# A minibinder for a Chloracidobacterium CBS-domain protein

A loop phenylalanine, flanked by backbone groups open to hydrogen bonding, marked the site on this target, a putative signal-transduction protein from Chloracidobacterium containing cAMP-binding and CBS domains. None of the binders described here was made or assayed; their structures and binding outcomes were all predictions.

Target sequence, possibly a single domain: MTSDFDFISGDATVRQALELMNQTRVHCLIVLPRDEYDAHGIITDRDIVYKVIATGGNLDKAHVHQVMTKPMFFVEPLHDIRAIARLLRAHKLTRAPVVEVGKIIGIVSITDIIRHFR

Starting binder, 93 residues: MSKEKIKKLAEKLKEALMELIEKYGSKYSDEEKKEILEVAIDKFEYYIKNGSEETLKMEIKNIVSLAGDLASEEEYKEFIEKLKEELRELKKQ

This is the structural model for those sequences.
């Protein structure tokens, strides 16, 4: 588990997301809910590569909410690691936020899962 | 708001989501969407039993978002309005 994440608005451009990822050296950003009834989203460097760059999209015109995955699926710190792996497979994700008492405290990745079985 | 009342709301939402899946799930021949929803229900049951009130509220929002992928816009609006009314009743405490 890492604490390697940051937050961004869904209204930000994909270029702004990429710049924030580079500046803070994170691979994913948590996308803020639009209101109290809305779910969090998540956007990764993989999302940007696959959904914008590979399709010839314009980083300055594409917005985070168009590229992100919502809802943001999460796990708790003591969640079963095999359940985490199943979650990641089902959503085709390489990482998921870790939530404790309603607060995002870190990221668990496939790299973390592999280390657990070494 | 008491954890017992939040759990009762969560059980109602779980039942509503299962009804949406049963009614509209065959409309989506995508096995990947079925797996995502089954995992979501299992997670929801886990958080009903074991999660903090704050974490369960986050999962409730996720369930509502997933319901929007299954239902027609009209049925989704009705589901959301029912959810909002239940949340308002819980907040009156």
């Amino acid at each position: 588990m890492t604490s390697d994440f940051d937050f961004i608005s869904g209204d930000a451009t994909v270029r702004q997301a990429l710049e924030l990822m580079n500046q803070t050296r994170v691979h994913c950003l948590i996308v803020l809910p639009r209101d109290e009834y809305d779910a969090h989203g998540i956007i990764t460097d993989r999302d940007i590569v696959y959904k914008v760059i590979a399709t010839g999209g314009n980083l300055d015109k594409a917005h985070v909410h168009q590229v992100m995955t919502k809802p943001m699926f999460f796990v708790e710190p003591l969640h079963d690691i095999r359940a985490i792996a199943r979650l990641l497979r089902a959503h085709k994700l390489t990482r998921a936020p870790v939530v404790e008492v309603g607060k995002i405290i870190g990221i668990v990745s496939i790299t973390d899962i592999i280390r657990h079985f070494r | 708001m008491s954890k017992e009342k939040i759990k009762k709301l969560a059980e109602k939402l779980k039942e509503a989501l299962m009804e949406l899946i049963e009614k509209y799930g065959s409309k989506y021949s995508d096995e990947e969407k079925k797996e995502i929803l089954e995992v979501a229900i299992d997670k929801f049951e886990y958080y009903i039993k074991n999660g903090s009130e704050e974490t369960l509220k986050m999962e409730i929002k996720n369930i509502v978002s997933l319901a929007g992928d299954l239902a027609s816009e009209e049925e989704y609006k009705e589901f959301i309005e029912k959810l909002k009314e239940e949340l308002r009743e819980l907040k009156k405490q």

At the start, binder helix 3 lay across that phenylalanine, target Phe74, while helix 2 reached target Arg89 through Lys92 and helix 4 met target Glu36 and Tyr37. In each round, a script edited the best design so far, called the incumbent.

## Round 1: Val39→Ala

Val39, on binder helix 2, only grazed target Leu87 and Ala90. With alanine there, the design ranked higher and became the incumbent. Ala39 brushed target His91, binder Lys43 gained target Phe73, and binder Met58 gained target His40 and Ile104. Binder Ile36 and Leu66 lost target His91 and Phe73, respectively. The smaller side chain may have let the helices settle differently against the site.

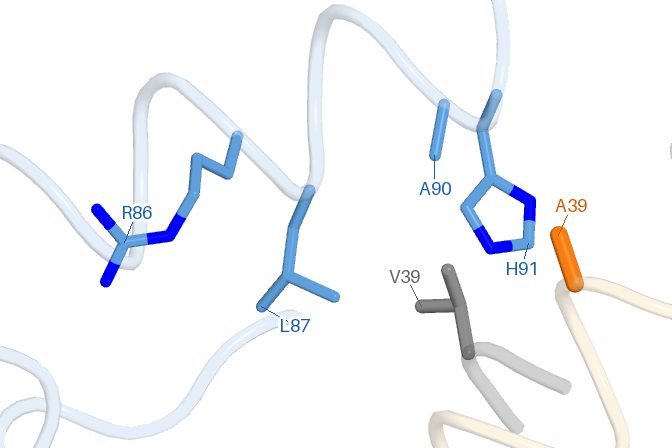
Val39→Ala, with the old side chain in gray, the new one in orange and target Arg86, Leu87, Ala90 and His91 in blue. Only one of the repeated predictions is pictured each time, with dashes for its possible hydrogen bonds; the text follows the consensus of the predictions, so the two can differ.

## Round 2: Ala39→Asn/Thr55→Arg

Binder Ala39 lightly touched target His91. Thr55, on helix 3, rested against target Phe74 and Glu76 and hydrogen-bonded to the backbone of Val101 and Gly102. The variant was far less likely to bind, by the model, and could not be placed reliably. Arginine may have been too long for the threonine's niche, though either edit could have been responsible.

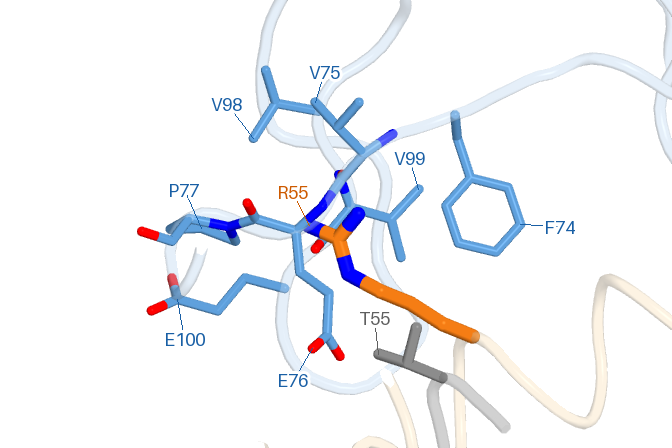
Thr55→Arg, laid onto the incumbent's pose, near target Phe74, Glu76 and Val99.

## Round 3: Met58→Trp/Leu87→Glu

Met58, on binder helix 3, nestled among target His40, Phe74, Val99 and Ile104, while binder Leu87, on helix 4, met target Tyr37. This pair ranked far lower. No dependable arrangement of the complex emerged. A rigid indole might have crowded the methionine's pocket, and glutamate might have suited the tyrosine ring poorly.

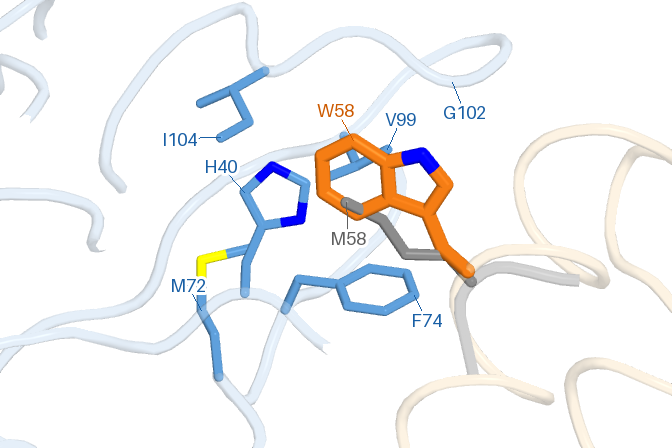
Met58→Trp among target His40, Met72, Phe74, Val99 and Ile104.

## Round 4: Leu66→Val/Arg88→Met

Binder Leu66, on helix 3, leaned on target Pro71; Arg88, on helix 4, had no lasting target contact. The edits left the design ranked lower. Val66 still reached the proline and Met88 found no partner, but binder Leu87 lost target Tyr37, perhaps because helix 4 shifted.

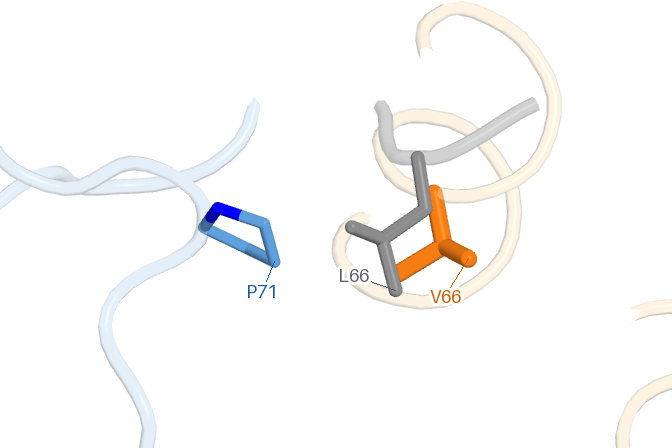
Leu66→Val beside target Pro71.

## Round 5: Glu78→Lys

Glu78, on binder helix 4, lay outside the interface. Reversing its charge left the rank about the same, and the incumbent stayed. Lysine also made no regular contact with the target, which probably explained the indifference.

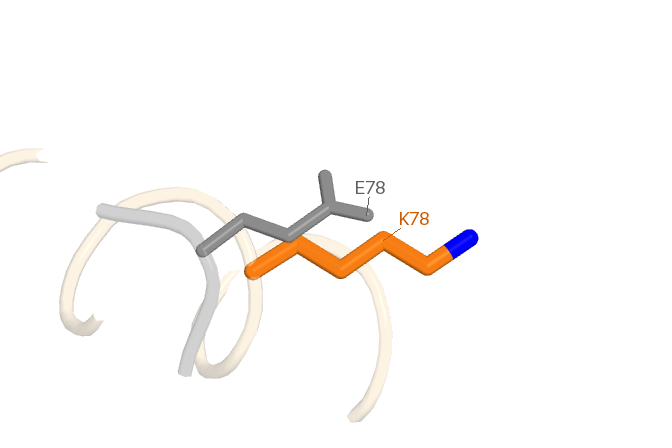
Glu78→Lys, with no target residue near enough to draw.

## Round 6: Leu87→Tyr

Binder Leu87 sat against target Tyr37. By the model, the tyrosine variant was about as likely to bind, and it was not kept. Tyr87 did not hold that contact, and binder Met58 lost target His40 and Ile104, suggesting that these particular contacts were dispensable.

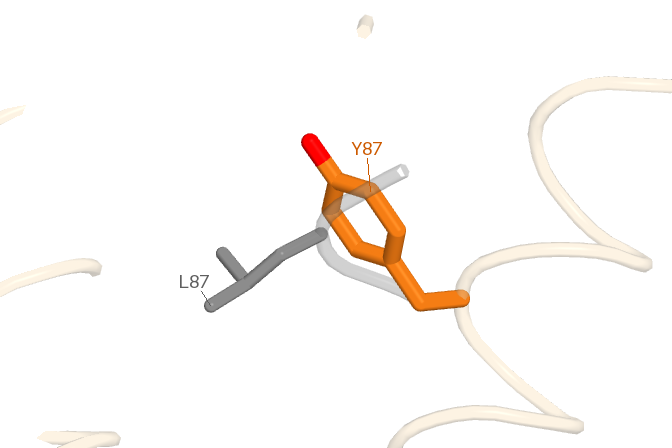
Leu87→Tyr, with the old binder laid onto the new pose and no target residue close enough to show.

## Round 7: Lys61→Glu

Lys61, on binder helix 3, hydrogen-bonded to the backbone of target Glu36 and lay along target Tyr37, Asp38 and Ala39. Glutamate made the design far less likely to bind, by the model. Its position on the target became uncertain. A carboxylate could not donate the lysine's hydrogen bond and was probably repelled by this acidic loop.

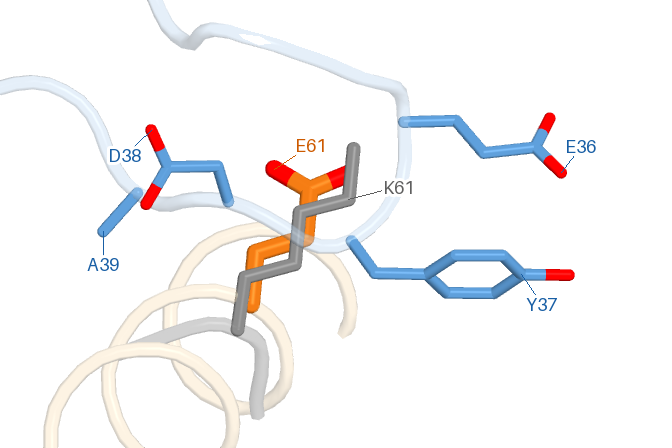
Lys61→Glu beside target Glu36, Tyr37, Asp38 and Ala39.

## Round 8: Thr55→Ser

Binder Thr55 combined packing against target Phe74 and Glu76 with hydrogen bonds to the target backbone at Val101 and Gly102. Serine ranked far lower, and the complex had no trustworthy geometry. Because serine kept the hydroxyl, the missing methyl group was the likely cause: it may have both filled space and oriented the hydroxyl.

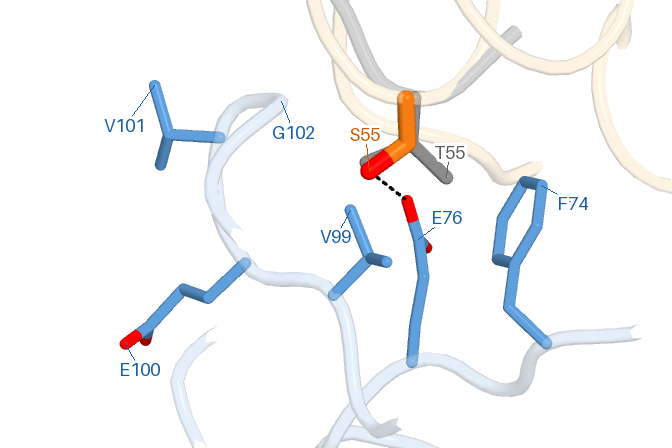
Thr55→Ser near target Phe74, Glu76, Val101 and Gly102.

## Round 9: Met58→Arg

Binder Met58 occupied the largely nonpolar pocket of target His40, Phe74, Val99 and Ile104. With arginine as the only edit, the design ranked far lower. The model found no convincing placement, plausibly because burying a charge among those side chains was costly.

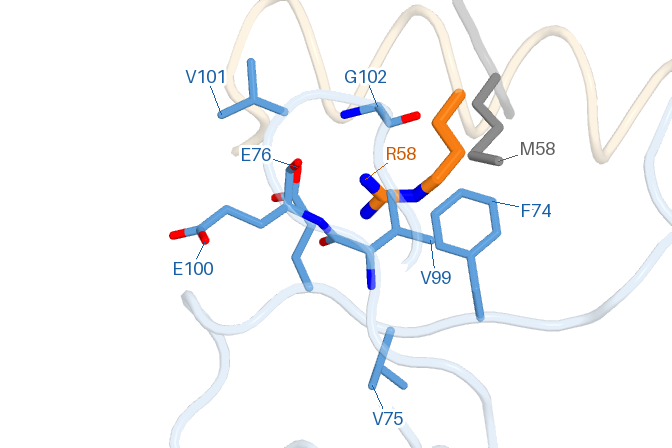
Met58→Arg, laid onto the incumbent's pose, near target Phe74, Glu76, Val99 and Gly102.

## Round 10: Thr55→Trp

Binder Thr55 bridged target Phe74 and Glu76 and the backbone of target Val101 and Gly102. Tryptophan ranked lower. It touched target Glu76 and hydrogen-bonded to the backbone of Val99, but gave up the threonine's other contacts. Binder Met58 also lost target His40 and Ile104, and binder Lys84 lost target Tyr37. The new hydrogen bond may have partly offset a poorer fit, making tryptophan less damaging than serine.

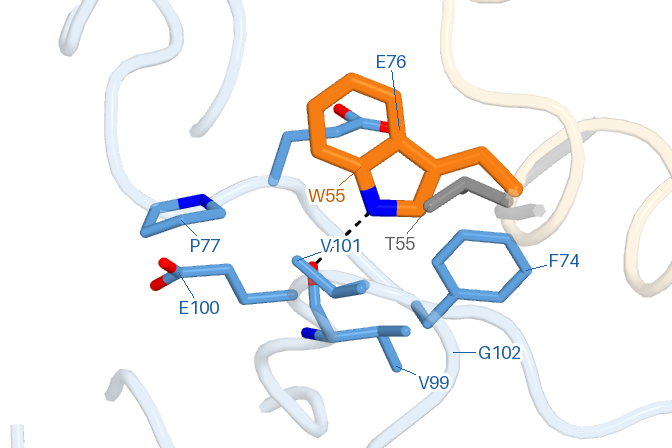
Thr55→Trp near target Phe74, Glu76, Val99 and Val101.

## Round 11: Ala40→Leu/Glu59→Tyr

Binder Ala40, on helix 2, had no consistent target partner, and Glu59, on helix 3, bordered target Phe74. Together the edits made binding far less likely, by the model. Leu40 stayed unengaged, while Tyr59 kept Phe74 and added a hydrogen bond to target Glu76. However, binder Lys43 lost target Phe73 and its hydrogen bond to the Phe74 backbone, and binder Tyr47 lost Phe74 too. Extra bulk at either position may have displaced helix 2.

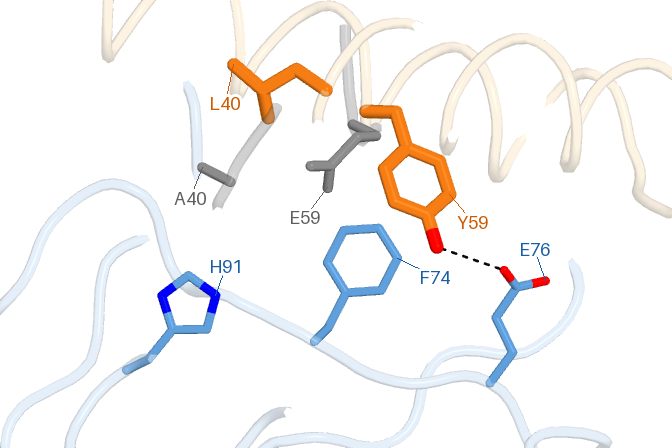
Ala40→Leu/Glu59→Tyr with target Phe74, Glu76 and His91.

## Round 12: Glu32→Trp

Glu32, on binder helix 2, had formed a salt bridge with target Lys92 in the starting design but had no stable contact in the incumbent. The tryptophan variant ranked lower. Trp32 made none either, so the contacts did not explain the drop.

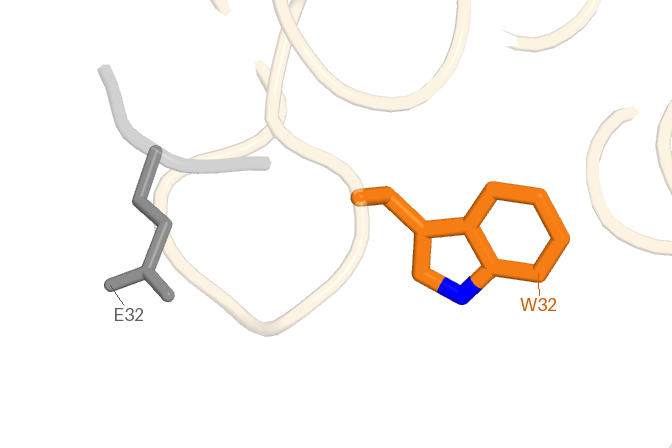
Glu32→Trp, with the old binder laid onto the new pose and no target residue within drawing range.

## Round 13: Ser52→Lys/Met58→His

Ser52, in the binder loop before helix 3, skimmed target Glu76 and Val101, while Met58 filled its pocket beside target Phe74 and Val99. The result ranked far lower and had no well-defined docking. Histidine, shorter and more polar than methionine, probably suited the pocket poorly, although the lysine may have contributed.

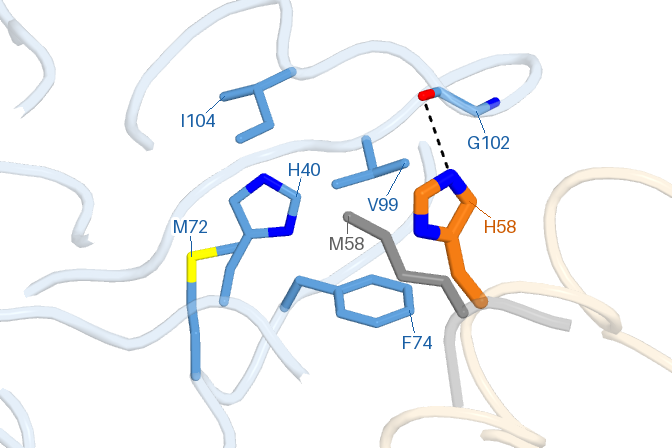
Met58→His among target His40, Met72, Phe74, Val99 and Ile104.

## Round 14: Tyr76→Lys/Leu90→Ile

Neither Tyr76 nor Leu90, both on binder helix 4, touched the target consistently. The variant was far more likely to bind, by the model, and became the incumbent, retaining Ala39.

The new residues also stayed off the target. On helix 2, however, binder Glu35 gained a salt bridge with target Arg89 and contact with Ala90, and binder Ile36 regained target His91. Binder Lys43, Tyr47 and Met58 lost target Phe73, Phe74 and His40, respectively. Altered packing within the binder may have repositioned helix 2, but neither edit could be credited alone.

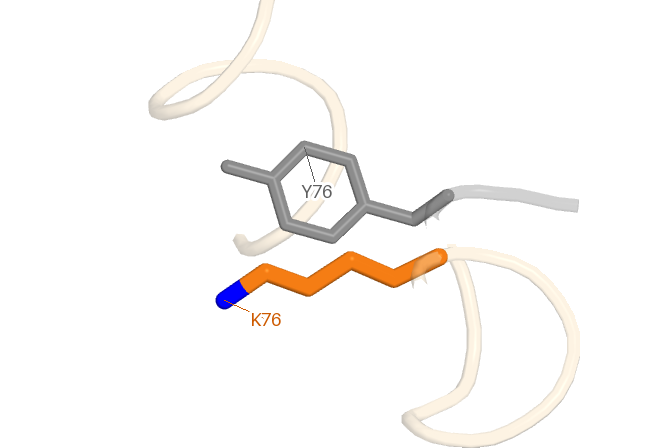
Tyr76→Lys, with the old binder laid onto the new pose and no target residue near enough to appear.

## Round 15: Ser52→Met/Glu54→Thr

In the new incumbent, binder Ser52 and Glu54, the latter early in helix 3, both pressed against target Val101. The edited design ranked far lower. Met52 only grazed target Glu76, and Thr54 met target Val101 and Gly102. Binder Tyr47, Leu66 and Lys77 gained interactions with target Glu76, Pro71 and Tyr37, respectively. Meanwhile, binder Glu32 and Glu35 lost their salt bridges to target Lys92 and Arg89, and Glu35 left target Ala90. Those losses may have outweighed the gains.

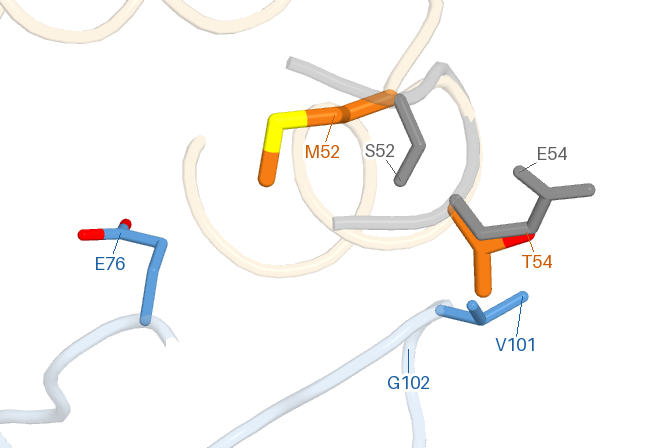
Ser52→Met/Glu54→Thr near target Glu76, Val101 and Gly102.

## Round 16: Glu54→Tyr/Glu59→Leu

Binder Glu54 adjoined target Val101, and binder Glu59 adjoined target Phe74. Replacing both left the design far less likely to bind, by the model, with no reliable placement. Greasier side chains evidently did not guarantee a better fit beside nonpolar residues, though the two effects could not be separated.

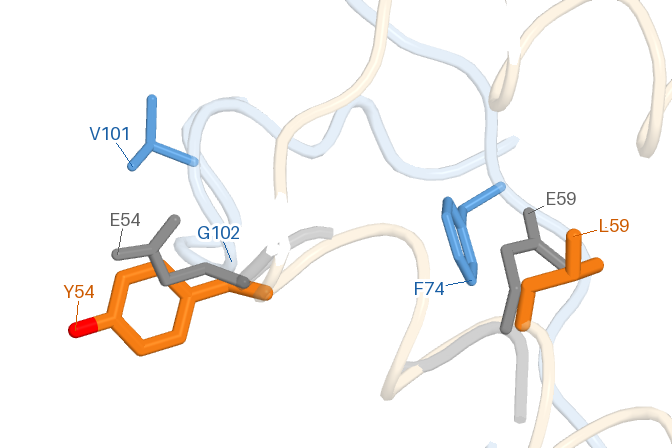
Glu54→Tyr/Glu59→Leu near target Phe74, Val101 and Gly102.

## The final design

The best design carried Val39→Ala/Tyr76→Lys/Leu90→Ile, ranked far higher than the start and had a confidently predicted interface.

Final sequence: MSKEKIKKLAEKLKEALMELIEKYGSKYSDEEKKEILEAAIDKFEYYIKNGSEETLKMEIKNIVSLAGDLASEEEKKEFIEKLKEELREIKKQ

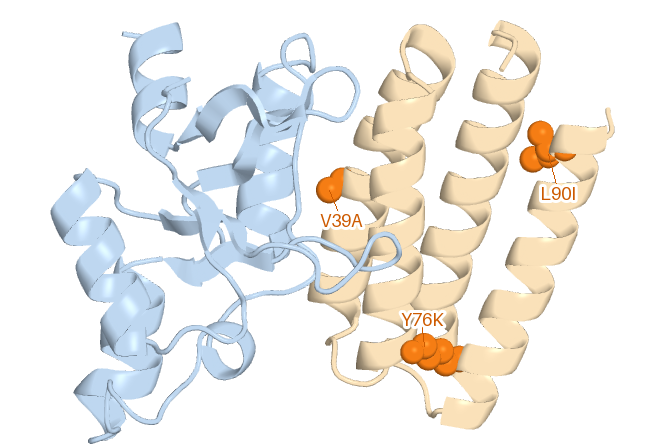
The final complex, with the target in pale blue, the binder in pale orange and side chains that differ from the start as orange spheres.

## What the target wanted

The predictions favored a helix 3 built around three binder residues: Thr55, compact and branched, hydrogen-bonding to the target backbone at Val101 and Gly102; Met58, flexible and nonpolar, against target Phe74 and Val99; and Lys61, a positive hydrogen-bond donor at the target's acidic loop. Binder Lys43 and Asn62, never edited, added hydrogen bonds to the backbone of target Phe74 and Met72.

On helix 2, the favored design had a small residue at position 39 and acidic Glu32, Glu35 and Asp42 opposite target Lys92, Arg89 and Arg86. Helix 4 offered room for improvement even away from the interface.

The predictions disfavored serine or tryptophan at binder position 55, arginine at 58, glutamate at 61 and tryptophan at 32. Paired edits also argued, less specifically, against rings at 58 and against replacing binder Ser52, Glu54 or Glu59.